# Variants of a nanobody designed against an HTH hxlR-type domain-containing protein

The starting design is a nanobody (VHH) that sits across helices, strands and a loop of its target, an HTH hxlR-type domain-containing protein. All structures and effects on binding described here are computed, and none is measured.

Target sequence: MDEKIEVYSAPFEYTLSIIGGKWKMVIMFWLSKCKIMRYGELKKSVKGITHKMLSSQLKELESDDIIVRKEYHQVPPKVEYFLSEKGLSLMPILEEMCKWGSLNFEDTSCTELKK

Starting design: QWQLVESGGGLVQAGGSLRLSCTASGRTTSDYAMGWYRQTAGNEREWVAYILSNGVLIYADSVKGRFTISRDNAKNTVYLQMNSLKPEDTAVYYCAAGDGDTRSPLIEEGVKSWGQGTPVTVSS

Numbering runs sequentially along each chain rather than by an antibody scheme, and residues belong to the binder unless assigned to the target. In CDR2, L52 and V56 cover a helical patch of target E85, L88, S89 and P92, while S53 and N54 hydrogen bond to target E85 and S89, respectively. In CDR3, T102 contacts target D65 and E85, residues S104 to I107 lie over target I36, F82 and L88, and E109 pairs with target K70. In the framework, W47 rests against target K35, and D61 and K64 form salt bridges with target K33 and E95.

1. E109Y ranks lower than the starting design, which serves as the first baseline. The tyrosine removes the negative charge that pairs this CDR3 position with target K70. Losing that salt bridge may contribute, but the candidate has no reliable pose from which to read new contacts.

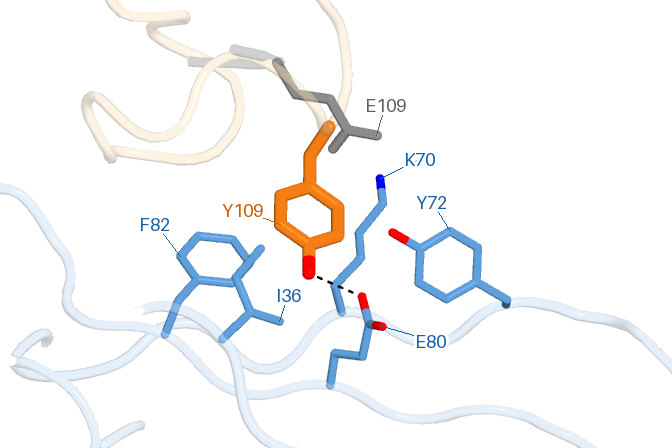
E109Y near target I36, K70, Y72, E80 and F82, with the old side chain in gray, the new one in orange and target residues in blue. In every panel, a dashed line is a polar contact in that particular model; a bond that most other predictions lack is treated as absent in the text.

2. S53R+E109W ranks about level with the baseline and is not kept. In CDR2, R53 retains a backbone hydrogen bond to target E85 and exchanges the serine's other hydrogen bond for a salt bridge. W109 gives up its pairing with target K70 to lie against target I36 and F82. Elsewhere, I58 gains contact with target M91, and P105 with target F82. Gains and losses may cancel, although the two edits cannot be separated here.

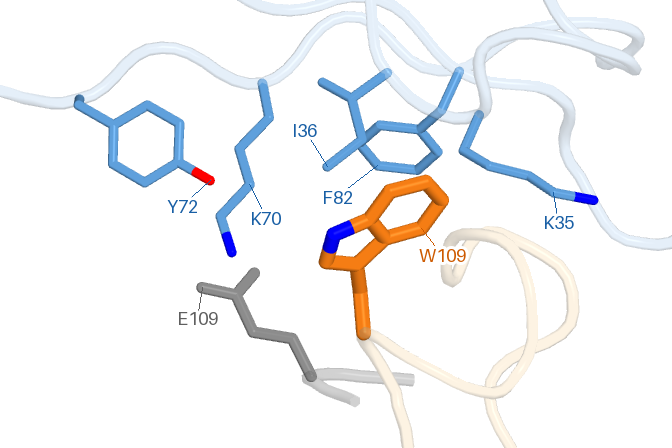
E109W with target K35, I36, K70, Y72 and F82.

3. L52H is predicted to destabilize the complex greatly. The CDR2 leucine nestles among target E85, L88 and S89, whereas the histidine cannot be placed with confidence. A flat, polar ring is probably a poor substitute for a branched hydrocarbon against this helix.

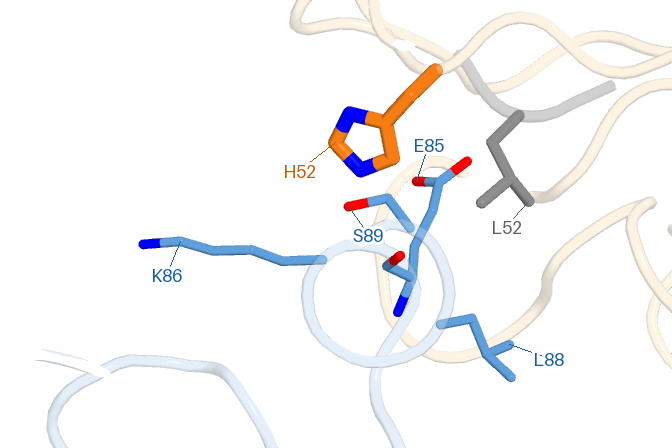
L52H beside target E85, K86, L88 and S89.

4. R103W ranks worse than the baseline. This CDR3 arginine only grazes target F82 and E85, and the model gives no dependable placement for the tryptophan. The edit trades a flexible, charged side chain for a bulky aromatic one, but such light contacts do not explain the loss.

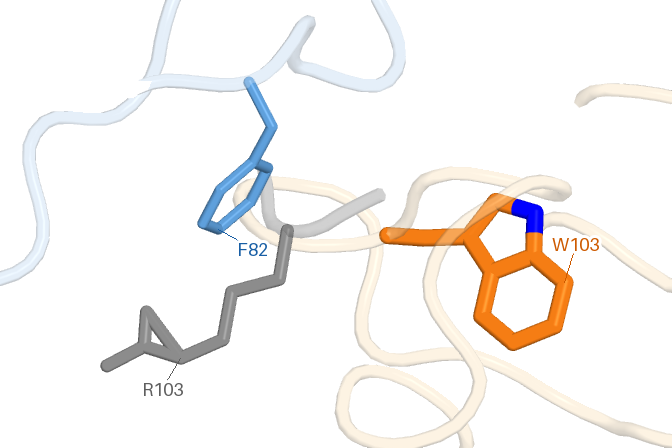
R103W near target F82.

5. With I58V+E109V, the design ranks lower. The first edit shortens a CDR2 side chain that just reaches target L88, M91 and P92, and the second removes the salt bridge to target K70. Either could be responsible, and the pose is too uncertain to distinguish them.

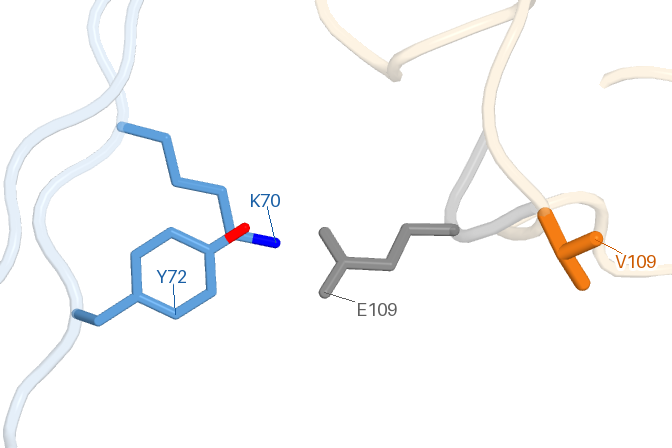
E109V near target K70 and Y72, with the candidate laid onto the earlier design's pose.

6. V56L ranks far worse. The CDR2 valine fits against target S89 and P92, and no trustworthy pose emerges with leucine. Because both side chains are hydrophobic, the likely difficulty is shape: leucine is longer and branches farther from the backbone, so it may crowd the helix.

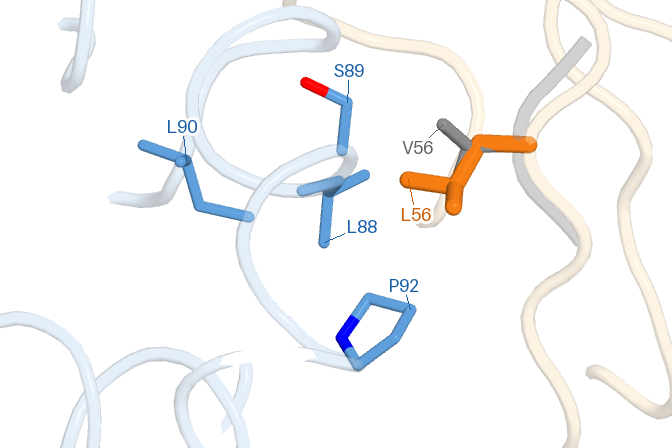
V56L near target L88, S89, L90 and P92, superposed on the earlier design's pose.

7. T102R is predicted to stabilize the complex and becomes the baseline. The backbone-to-backbone hydrogen bond between this CDR3 position and target E85 persists. The threonine's hydrogen bond and packing with target D65 give way to arginine packing against target E85, and I58 now meets target P92. A positive side chain plausibly suits this acidic neighborhood, although it makes no salt bridge in this model.

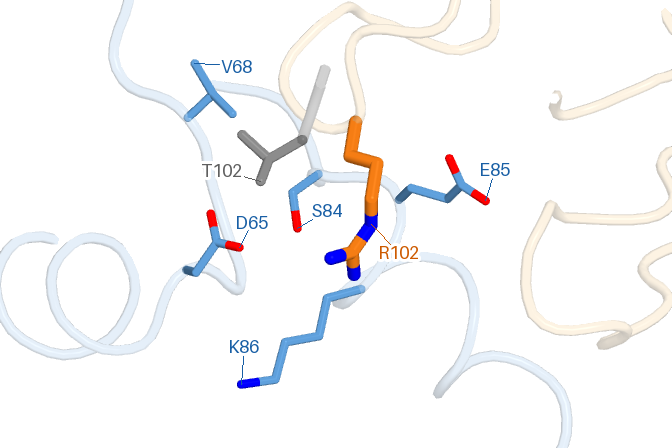
T102R among target D65, V68, S84, E85 and K86.

8. P105W ranks lower than the new baseline. There, the CDR3 proline lies against target F82, whereas the tryptophan merely brushes target E85 and L88. The larger ring thus makes poorer contact, and the loop may also miss the backbone restraint that proline provides.

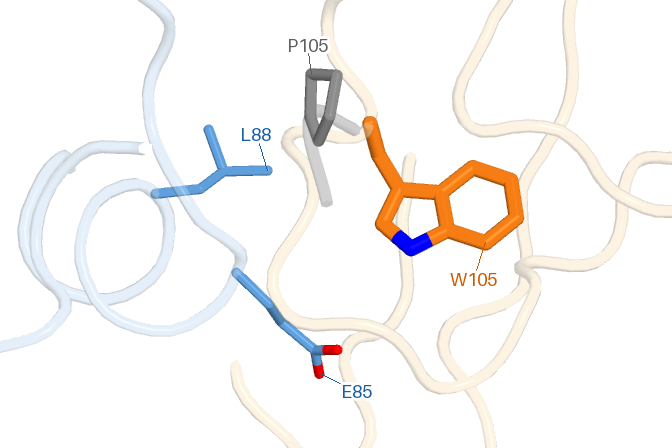
P105W near target E85 and L88, with the old binder laid onto the new pose.

9. G100P ranks higher and is carried forward with T102R. Neither glycine nor proline makes lasting contact with the target at this CDR3 position, but nearby S104 gains packing against target F82. The benefit is probably indirect, since replacing the most flexible residue with the most constrained could hold the loop in a suitable shape.

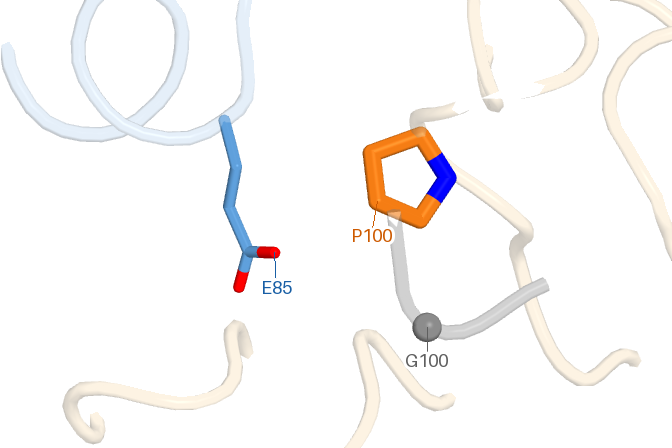
G100P and target E85, with the old binder superposed on the new pose.

10. For S53H, the prediction is a large destabilization of the complex. The CDR2 serine hydrogen bonds to target E85 through both backbone and side chain, while the histidine's position is unresolved. Size alone is an unlikely cause, because arginine is accommodated in candidate 2. A rigid ring close to the backbone may be unable to meet the same carboxylate.

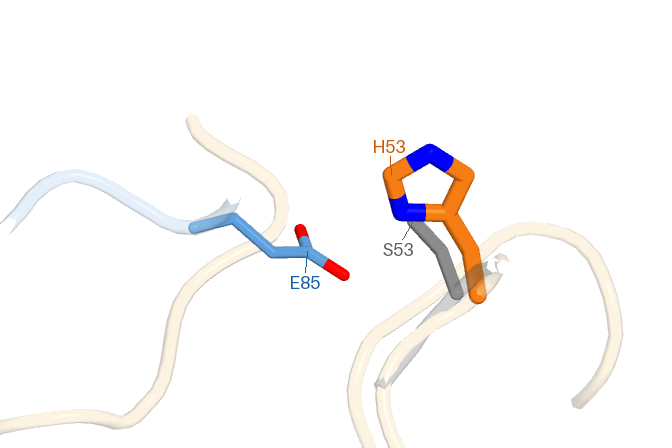
S53H beside target E85, with the candidate laid onto the earlier design's pose.

11. L52H+I107D ranks far lower and yields no reliable pose. The edits replace the leucine lying on target E85, L88 and S89 and the CDR3 isoleucine lying on target K35 and I36. Aspartate offers little hydrophobic surface, but its own effect is unknown, since L52H alone produces a large loss in candidate 3.

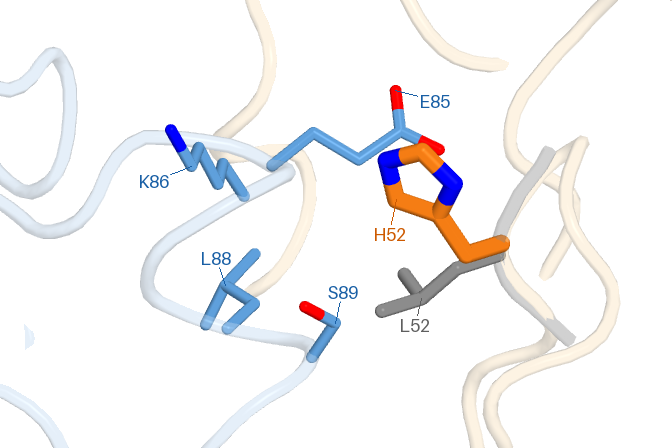
L52H near target E85, K86, L88 and S89, superposed on the earlier design's pose.

12. N54L leaves the ranking essentially unchanged, and the baseline stands. In the current baseline this CDR2 asparagine only skims target E85 and S89, and the leucine likewise skims target E85. The position appears peripheral enough that polar and hydrophobic side chains serve about equally.

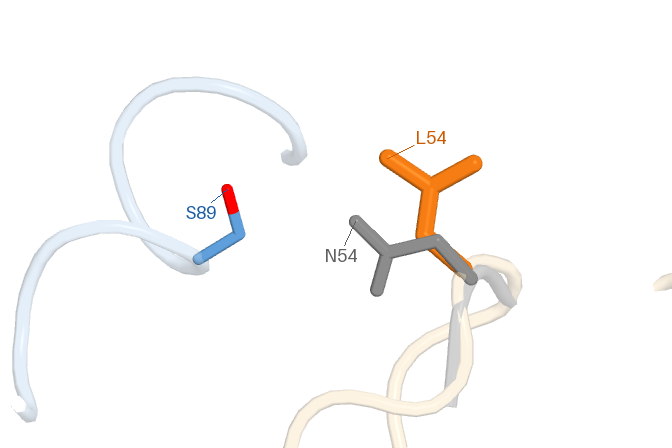
N54L next to target S89.

13. L106V ranks about the same as the baseline and is not adopted. The CDR3 leucine spans target K35 and L88, of which the shorter valine retains only the latter. S104 gains a hydrogen bond to the backbone of target L83 and P105 gains contact with target E85, while I58 loses its packing with target P92. These shifts may offset one another.

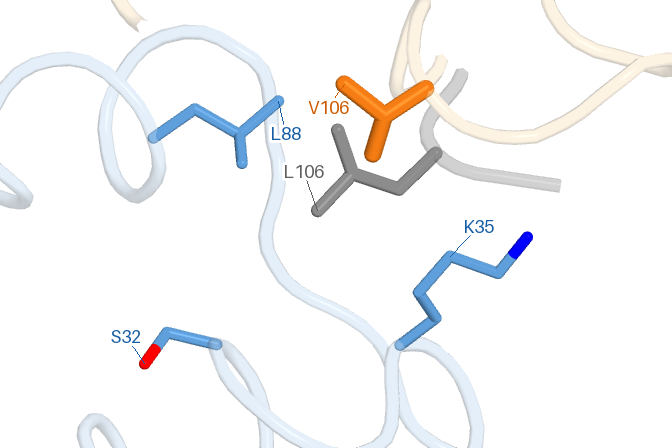
L106V with target S32, K35 and L88.

14. S53R+I107V ranks better, and both edits join the baseline. R53 keeps the backbone hydrogen bond to target E85, lies along that residue and forms a salt bridge with it. V107 covers target K35 and I36, as the isoleucine does. The new charge pair is a plausible source of the gain, but neither edit is tested alone, and S53R brings no net change when paired with E109W.

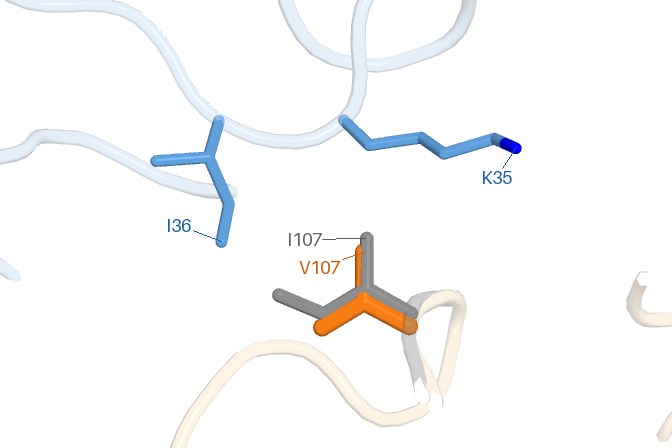
I107V against target K35 and I36.

15. V107Y is predicted to destabilize the complex strongly. The tyrosine still covers target K35 and I36 and adds a hydrogen bond to the backbone of the former. N54 also gains a hydrogen bond to target S89, and R102 gains packing and a salt bridge with target D65. However, R103 loses the contacts it holds in this baseline: packing with target I36, a hydrogen bond to target Y72 and a salt bridge with target E80. The ring may displace R103, at a cost that exceeds the gains.

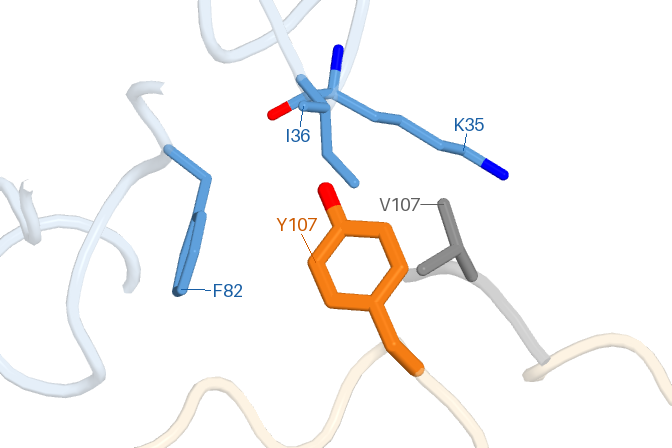
V107Y near target K35, I36 and F82.

16. S104W ranks much worse than the baseline. The small CDR3 serine fits against target I36 and F82, whereas tryptophan keeps only the latter contact. R103 also loses its packing with target I36, and I58 with target P92. Losses in both loops suggest that the bulky ring wedges the binder away from the surface.

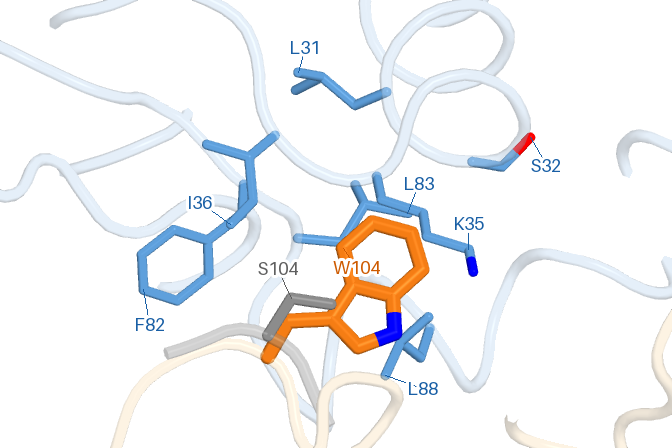
S104W among target K35, I36, F82, L83 and L88.

17. R102D+R103K ranks far lower. In the baseline CDR3, R102 makes a backbone hydrogen bond to target K70, and R103 engages target I36, Y72 and E80. Afterward, D102 only grazes target F82, and K103 is left near the like charge of target K70. W47 gains contact with target K35, but S104 loses target I36. Lysine may be unable to reproduce the hydrogen bonding of arginine's guanidinium group, though the charge reversal at position 102 could matter as much.

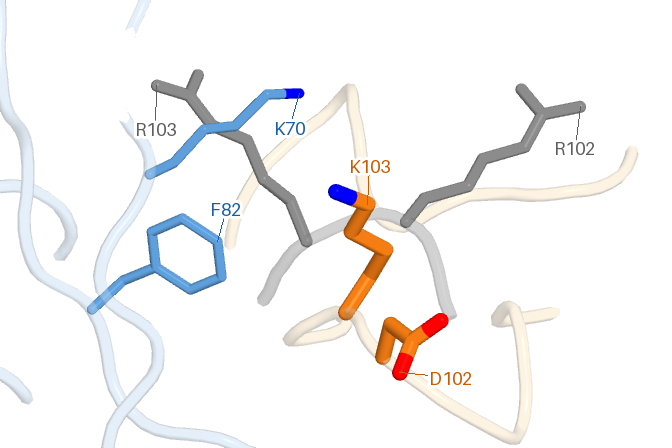
R102D+R103K near target K70 and F82, with the old binder laid onto the new pose.

18. V56K+D101W is predicted to destabilize the complex severely, and neither new side chain can be located with confidence. Lysine puts a long, charged chain where the CDR2 valine meets target S89 and P92, while tryptophan replaces a CDR3 aspartate that scarcely reaches target K70. The result for V56L makes position 56 a likely contributor, but D101W cannot be excluded.

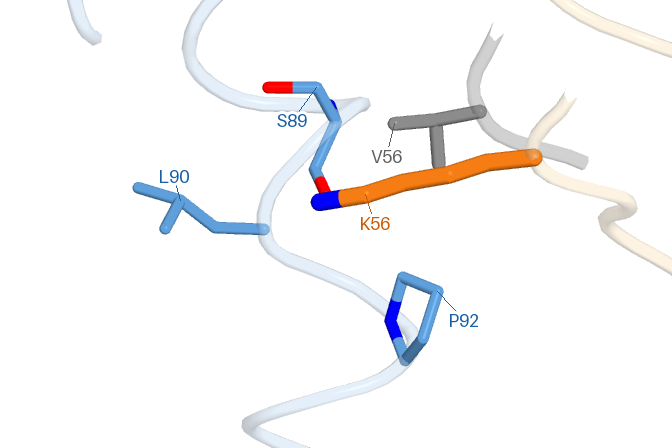
V56K beside target S89, L90 and P92.

The best design overall is candidate 14, which carries S53R+G100P+T102R+I107V. It ranks far higher than the starting design, and its interface is predicted with confidence.

Final design: QWQLVESGGGLVQAGGSLRLSCTASGRTTSDYAMGWYRQTAGNEREWVAYILRNGVLIYADSVKGRFTISRDNAKNTVYLQMNSLKPEDTAVYYCAAGDPDRRSPLVEEGVKSWGQGTPVTVSS

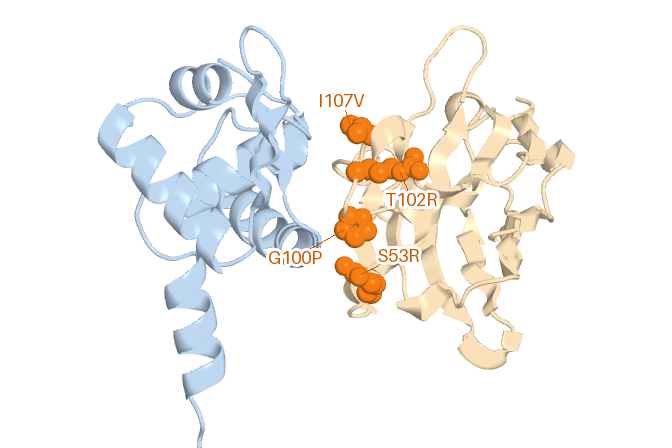
The whole final complex, with the target in pale blue, the binder in pale orange and the side chains that differ from the start as orange spheres.

Against the helical patch from target E85 to P92, the predictions favor closely fitted aliphatic side chains in CDR2, supplied by L52, V56 and I58. Histidine at position 52 and even leucine at position 56 are strongly disfavored. Position 53 suits a side chain that can bond to target E85, with arginine in the best design and histidine faring poorly. The framework extends this surface, with W47 on target M91 and with D61 and K64 paired to target K33 and E95, although no candidate tests these positions.

In CDR3, the predictions favor a restrained loop with modest side chains over target K35, I36, F82 and L88. That means proline at positions 100 and 105, serine at 104, leucine or valine at 106, and a compact aliphatic residue at 107. Arginine is favored at position 102, and also at 103, where it reaches Y72 and E80 on the target's strands. Position 54 tolerates leucine, while no candidate that replaces E109 ranks higher. The main thing to avoid is aromatic bulk at positions 103, 104, 105 and 107, which is predicted to weaken binding even when it brings new contacts.